The binder covers one face of a helix in a BON domain-containing protein from Roseateles, together with nearby loops and a short stretch of strand. This surface mixes aromatic and aliphatic side chains with a few polar and charged ones.

Target sequence, possibly a single domain of the protein: MPAPSDADLAYMAQAALTWNPSLPPGGVRARVEAGWLTLSGEVRWHCQRQDAVNCVRHLPGIAGVNNCITVQPSATHAPFRGAT

Starting binder, a 122-residue nanobody: DVQLVESGGGLVQAGGSLRLSCAASGFTFSDYVMYWGRQAPGKGREWVSGINRDGSLTAYASSVKGRFTISRDNAKNTLYLQMNNLKPEDTALYYCARPFSLKYDDRIPYYWGQGTQVTVSS

Predicted starting complex, target first:
């Protein structure tokens, strides 16, 4: 059973995260190594941390998800990122 | 220059089907992962589906899985989205997109088409 390359999984995961309107723009990043998806970055609420996992956990060929996203509830306002 | 031109949108009743196309030019289409995204009025852009270079990996947002099928024809430089069992919440401007670079980077910007409007009436 062929597994997708780590790069293919990373492209799919990052697009799903970047184009998720419930997440801060540019706030969550994906890395993939040997099929393991590591999510990192910062969000304001716990529901956003869970939303990030939910939008990527069903990608075909994912061995598992390591959720390294941190929650910063107090100082972070509505997210904006300038990269495009 | 990179150009992505979507077509195939229109007005359709709930339960209906549409097939979107994205004609690509100005780059080697077969070298790139490609995506569909959509944006409903007053909402942020949402990822819908992605497909790798040779079509061997496809992925879908949970809201469309089982109803939409992404495909590509590298000989025709065209990306497709078959949309079945359409619902009013699928109403949006649909864009095809390409990552800016061939090498993965978690901060890569994307090229977008102008979009094609899909309107699903109840």

All structures and binding outcomes described here come from computation rather than experiment. Numbering is sequential along each chain and follows no antibody scheme. Each variant is made from and compared with the parent, the best design so far, and its changes carry forward only where stated.

The first variant carries Tyr104→Trp in CDR3. The tyrosine rests against target Ala10, Tyr11 and Gln14, and hydrogen-bonds to Tyr11, Gln14 and the Ala30 backbone. The variant's predicted grip on the target loosens. Tryptophan keeps the packing but none of these bonds, suggesting that a larger ring cannot replace the polar contacts.

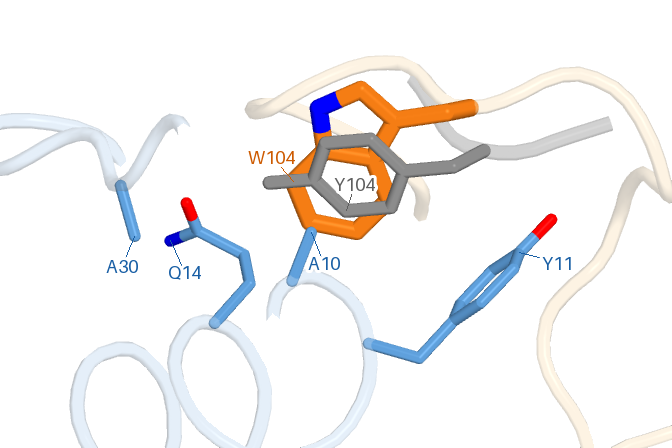
Tyr104→Trp beside target Ala10, Tyr11, Gln14 and Ala30, with the old side chain gray, the new one orange and target residues blue. The close-ups each come from a single predicted structure, whose polar contacts are dashed; the text follows the consensus of the predictions, so the two can differ.

Asn52→Ser alters a CDR2 residue that hydrogen-bonds to target Asp8, and Ile108→Asp a CDR3 residue that grazes target Tyr11. With both in the binder, predicted affinity falls sharply. No reliable bound pose emerges, so contacts cannot show which change is responsible.

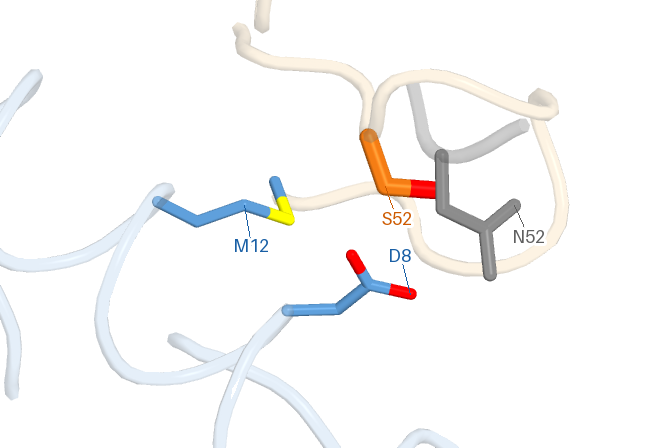
Asn52→Ser near target Asp8 and Met12.

Asn52→Ser is next paired with Leu57→Phe, also in CDR2, where the leucine lies against target Pro4, Asp8, Met12 and Pro60. The pair is predicted to strengthen binding and becomes the parent. Ser52 gives up the hydrogen bond, while Phe57 keeps the leucine's contacts and adds target Leu9. The ring plausibly covers this largely nonpolar patch more fully, although this variant does not separate the changes.

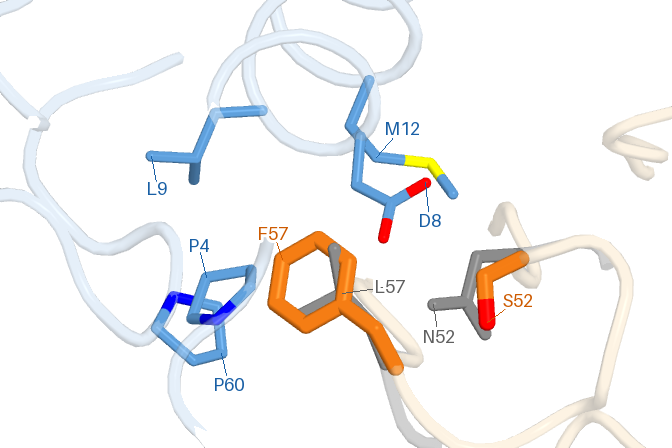
Leu57→Phe and Asn52→Ser with target Pro4, Asp8, Leu9, Met12 and Pro60.

Phe57→Leu takes the ring off that patch, while Asp106→Pro replaces a CDR3 residue that touches target Gln14 and forms a salt bridge with Arg29. Were the binder to adopt both, a large loss of binding would be expected. Leu57 no longer reaches target Leu9, and Pro106 keeps the packing without the salt bridge. Either loss may contribute, as may proline's constraint on the loop.

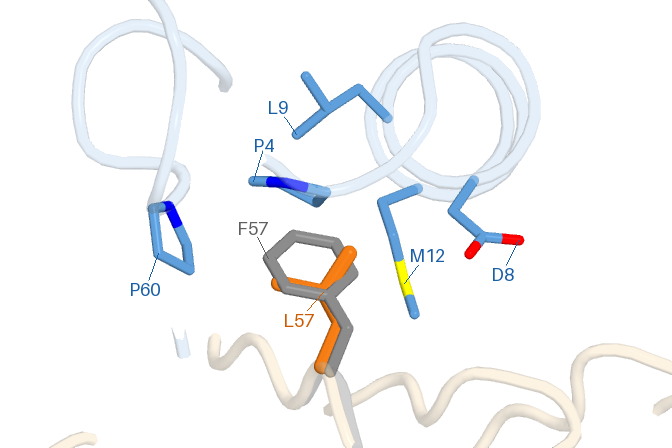
Phe57→Leu with target Pro4, Asp8, Leu9, Met12 and Pro60.

Gly50→Phe adds a side chain in CDR2, where the glycine only brushes target Met12. The modelled grip tightens, and this variant becomes the parent. Phe50 lies against target Asp8, Tyr11 and Met12, and binder Ala59 gains contact with target Pro60, although Phe57 slips off target Asp8. The ring probably fills space left empty against the helix.

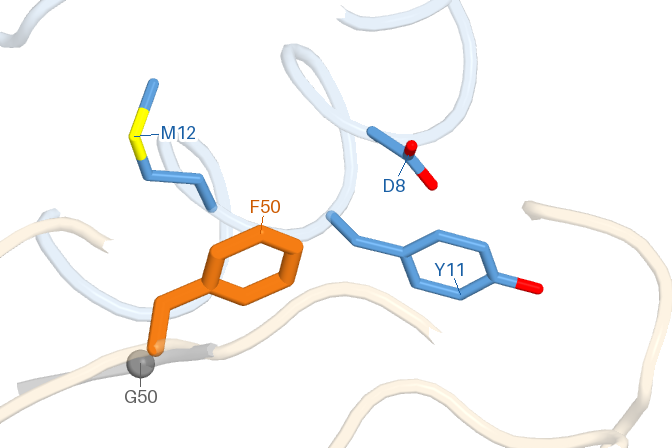
Gly50→Phe with target Asp8, Tyr11 and Met12.

Phe50→Ile exchanges that ring for a branched chain, and Thr58→Asp alters a CDR2 residue in marginal contact with target Pro60. When both enter the binder, computed affinity drops steeply. The complex has no dependable pose. Isoleucine may fit the helix poorly, but the added charge could also be responsible.

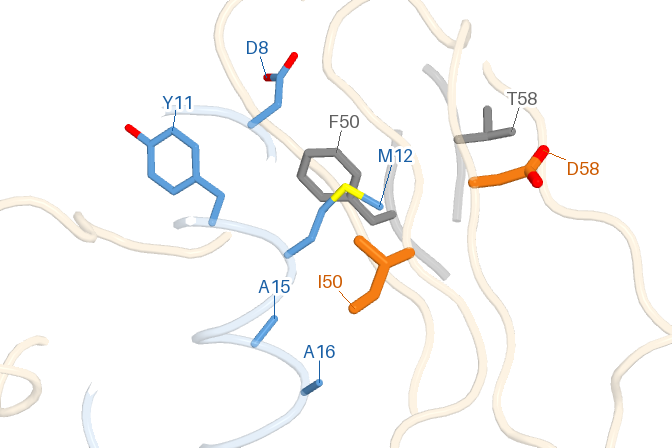
Phe50→Ile and Thr58→Asp with target Asp8, Tyr11, Met12, Ala15 and Ala16.

Phe50→Gly and Phe57→Leu restore the starting residues at two positions whose rings both touch target Met12. The combination is predicted to weaken binding greatly, and its placement on the target is uncertain. This variant differs from the starting design only by Ser52, which suggests that the earlier gain owes more to Phe57 than to the serine.

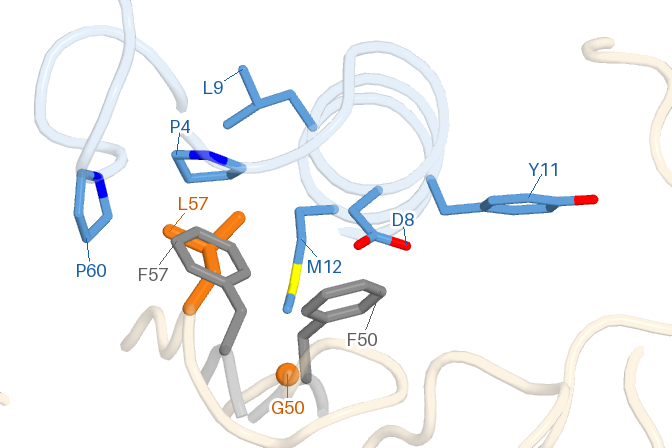
Phe57→Leu and Phe50→Gly with target Pro4, Asp8, Leu9, Tyr11, Met12 and Pro60.

Asp106→Pro and Tyr110→Arg change CDR3 residues that lean on target Arg29 and Trp19, respectively. Taking on both would bring a large predicted loss of binding. Pro106 touches target Gln14 instead, Arg110 finds no stable partner, and binder Trp47 loses its backbone hydrogen bond to target Trp19. Disturbance around that tryptophan is a plausible cause, although binder Pro109 now touches it and the proline at 106 may share the blame.

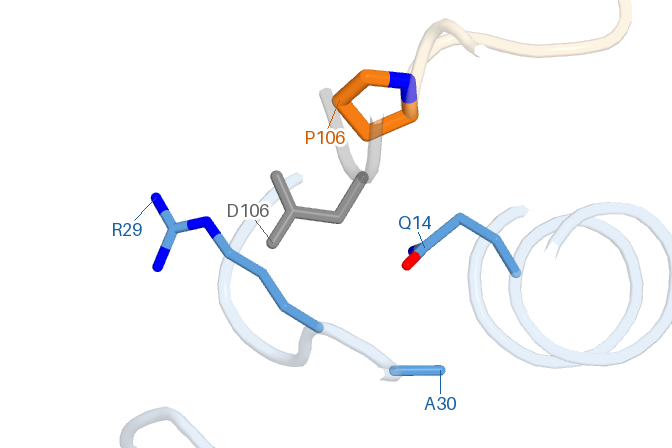
Asp106→Pro with target Gln14, Arg29 and Ala30.

Pro99→Arg replaces a CDR3 residue that sits against target Tyr11. The predicted grip neither tightens nor loosens appreciably, and the parent stays. Arg99 still touches Tyr11, but binder Ser101 and Tyr104 lose their backbone hydrogen bonds to it, and Tyr104 its packing there. The contacts do not explain why this costs so little.

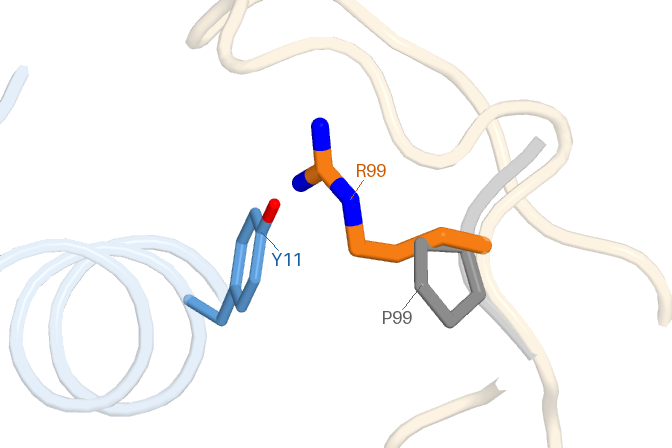
Pro99→Arg beside target Tyr11.

Val33→Ile enlarges a CDR1 residue touching target Tyr11, and Phe57→Leu shrinks the one covering target Pro4, Leu9, Met12 and Pro60. With the pair in place, predicted affinity falls steeply, and no trustworthy pose is found. Crowding at Tyr11 and thinner coverage of the nonpolar patch are both possible reasons.

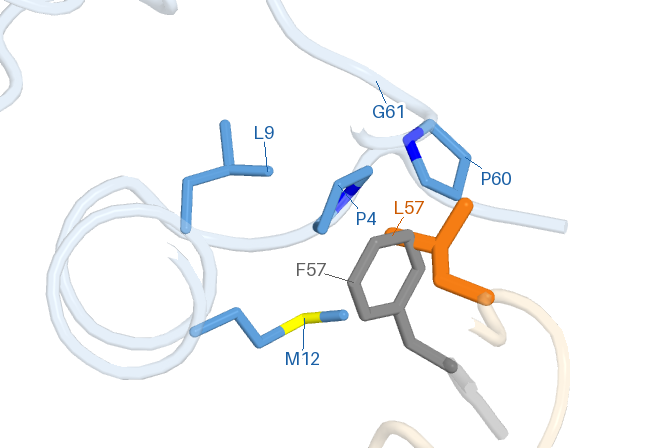
Phe57→Leu with target Pro4, Leu9, Met12, Pro60 and Gly61.

In CDR3, Ala97→Tyr and Asp106→Thr replace residues that meet target Trp19 and Arg29, respectively. The calculations predict much weaker binding, with no settled pose. Tyrosine may be too large for the space beside Trp19, but its effect is not isolated.

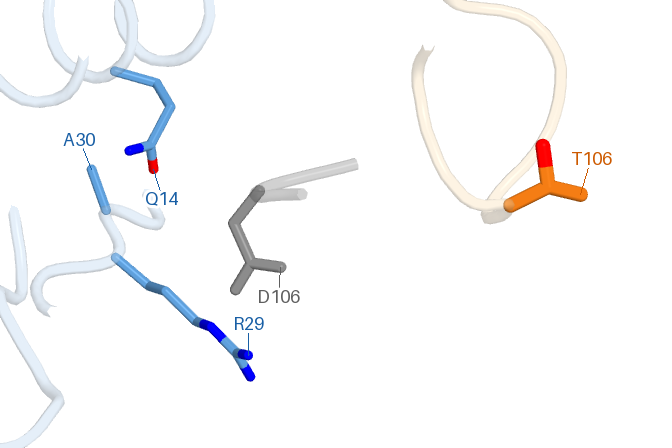
Asp106→Thr, laid onto the parent's pose, with target Gln14, Arg29 and Ala30.

Phe50→Met replaces the ring against target Asp8, Tyr11 and Met12, while Asp106→Glu lengthens the acid beside target Arg29. Were the binder to carry both, the expected result would be a large loss of binding. The pose is too uncertain to interpret. Hydrophobicity and charge are broadly preserved, so shape may matter at one or both sites.

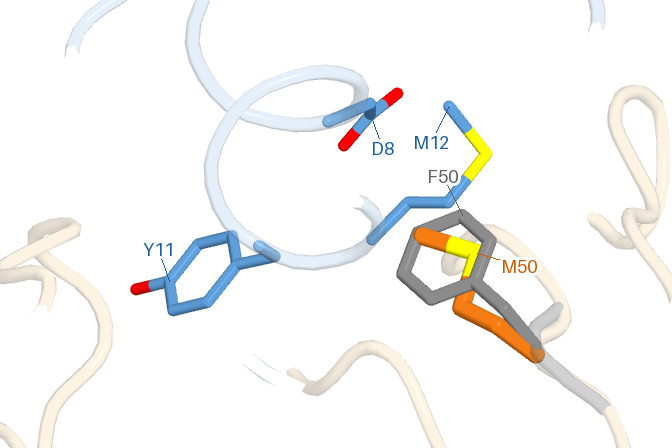
Phe50→Met, laid onto the parent's pose, with target Asp8, Tyr11 and Met12.

Asp106→Asn neutralizes the residue beside target Arg29, and Ile108→Gly removes a side chain with no consistent target contact. The computed grip tightens, and both changes pass into the parent. Asn106 stays against Arg29 and hydrogen-bonds to target Gln14 and the Ala30 backbone, while Gly108 skims target Gln14 and Thr18. Binder Pro109 gains target Ala15 and Thr18, and framework Arg45 reaches target Trp19, whereas binder Tyr35 lets go of Tyr11 and Trp19. Glycine may let the loop settle closer as the amide anchors it, but neither change can be credited alone.

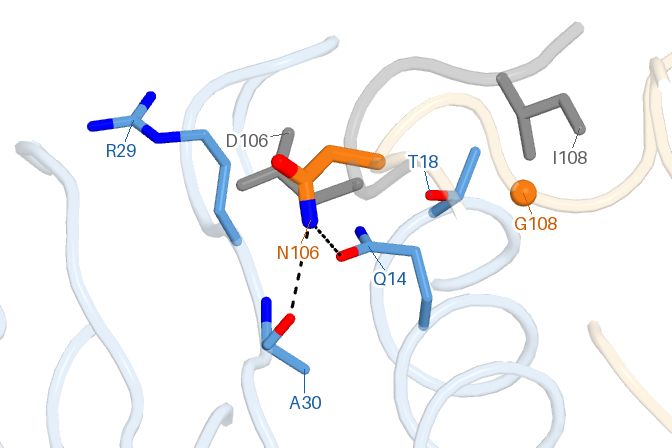
Asp106→Asn and Ile108→Gly with target Gln14, Thr18, Arg29 and Ala30.

Phe50→Gly removes the ring from target Asp8, Tyr11 and Met12, and Pro109→Asp replaces the CDR3 residue lying on target Ala15, Thr18 and Trp19. When both go into the binder, modelled affinity falls sharply. Gly50 scarcely reaches Met12, Asp109 makes no lasting contact, and Asn106 loses its bond to target Gln14. The likely cost is lost packing at two places along the helix.

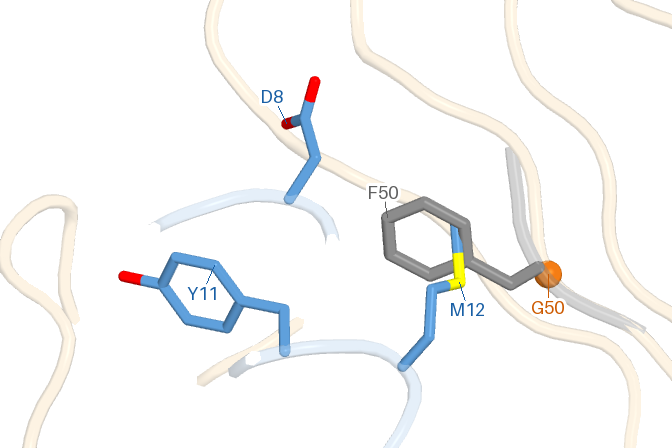
Phe50→Gly with target Asp8, Tyr11 and Met12.

Val33→Ile, at the contact with target Tyr11, is now combined with Asn106→Asp, at the amide bonded to target Gln14 and Ala30. The pair is predicted to weaken binding severely and yields no reliable pose. An aspartate side chain cannot donate hydrogen bonds as asparagine does, though earlier parents accommodate it. Both variants containing Ile33 lack a clear pose, which casts suspicion on that change without isolating it.

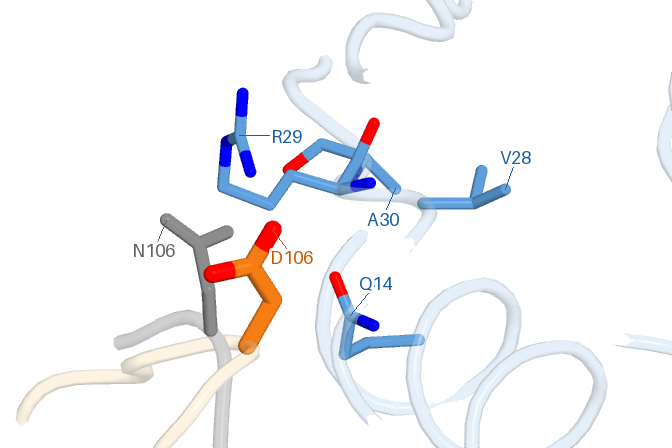
Asn106→Asp, laid onto the parent's pose, with target Gln14, Val28, Arg29 and Ala30.

Asp105→Arg reverses the charge of a CDR3 residue that only grazes target Gln14. Adopting it would produce a large predicted loss of binding. Arg105 has no persistent target contact. Binder Ser101 and Tyr104 lose hydrogen bonds to target Tyr11 and Gln14, respectively, and Arg45 leaves target Trp19, although binder Tyr35 recovers its earlier contacts. The aspartate may therefore act indirectly, by supporting the loop's shape.

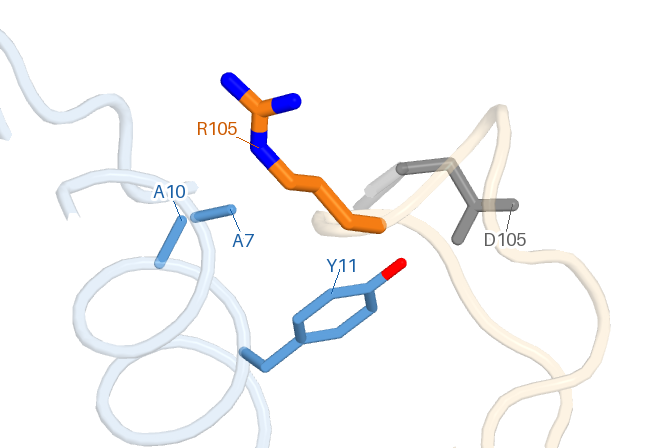
Asp105→Arg with target Ala7, Ala10 and Tyr11.

Arg107→Leu changes a CDR3 residue in faint contact with target Thr18, and Pro109→Ala the one resting on target Ala15, Thr18 and Trp19. The variant's predicted grip loosens. Leu107 gains packing against target Tyr11 and Gln14, but Ala109 holds no steady contact, and binder Ser101 and Tyr104 lose their backbone bonds to Tyr11. The new packing apparently does not make up for these losses.

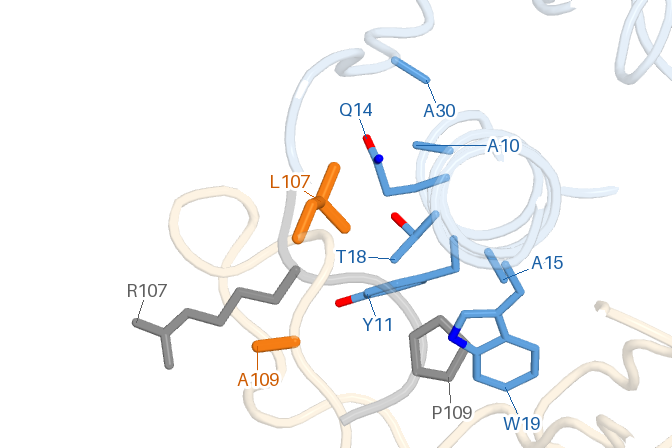
Arg107→Leu and Pro109→Ala with target residues including Tyr11, Gln14, Ala15, Thr18 and Trp19.

The best design overall carries Gly50→Phe, Asn52→Ser, Leu57→Phe, Asp106→Asn and Ile108→Gly. It is predicted to bind far better than the starting design, and its interface is modelled with confidence.

Final sequence: DVQLVESGGGLVQAGGSLRLSCAASGFTFSDYVMYWGRQAPGKGREWVSFISRDGSFTAYASSVKGRFTISRDNAKNTLYLQMNNLKPEDTALYYCARPFSLKYDNRGPYYWGQGTQVTVSS

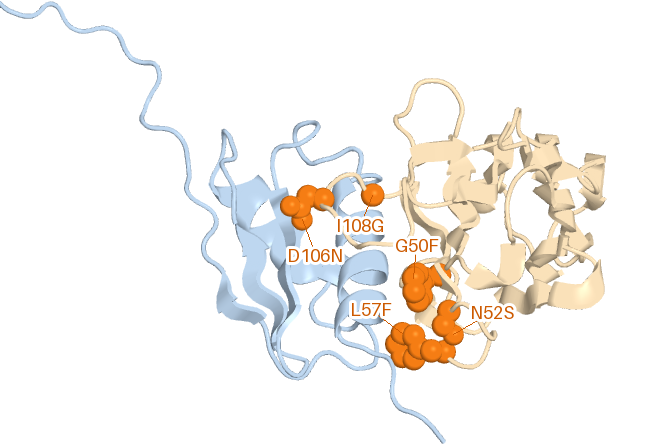
The whole final complex, with the target pale blue, the binder pale orange and side chains that differ from the start as orange spheres.

Against this target, the predictions favor phenylalanine at binder positions 50 and 57, covering target Met12 and its neighbours. They also favor a CDR3 whose backbone from Ser101 to Tyr104 hydrogen-bonds to target Tyr11, with Val33 and Pro99 alongside, although arginine is tolerated at 99. Target Gln14 and the Ala30 backbone suit neutral hydrogen-bonding side chains, here Tyr104 and Asn106, the latter accompanied by Gly108. Target Trp19 is surrounded by binder Ala97, Pro109 and framework Arg45 and Trp112, while Trp47 bonds to its backbone.

The predictions argue directly against tryptophan at 104 and arginine at 105. Less certainly, because the changes come in pairs, they disfavor nonaromatic residues at 50 and 57, added bulk at 33 or 97, aspartate at 58 or 108, proline, threonine or glutamate at 106, and replacement of Pro109 or Tyr110.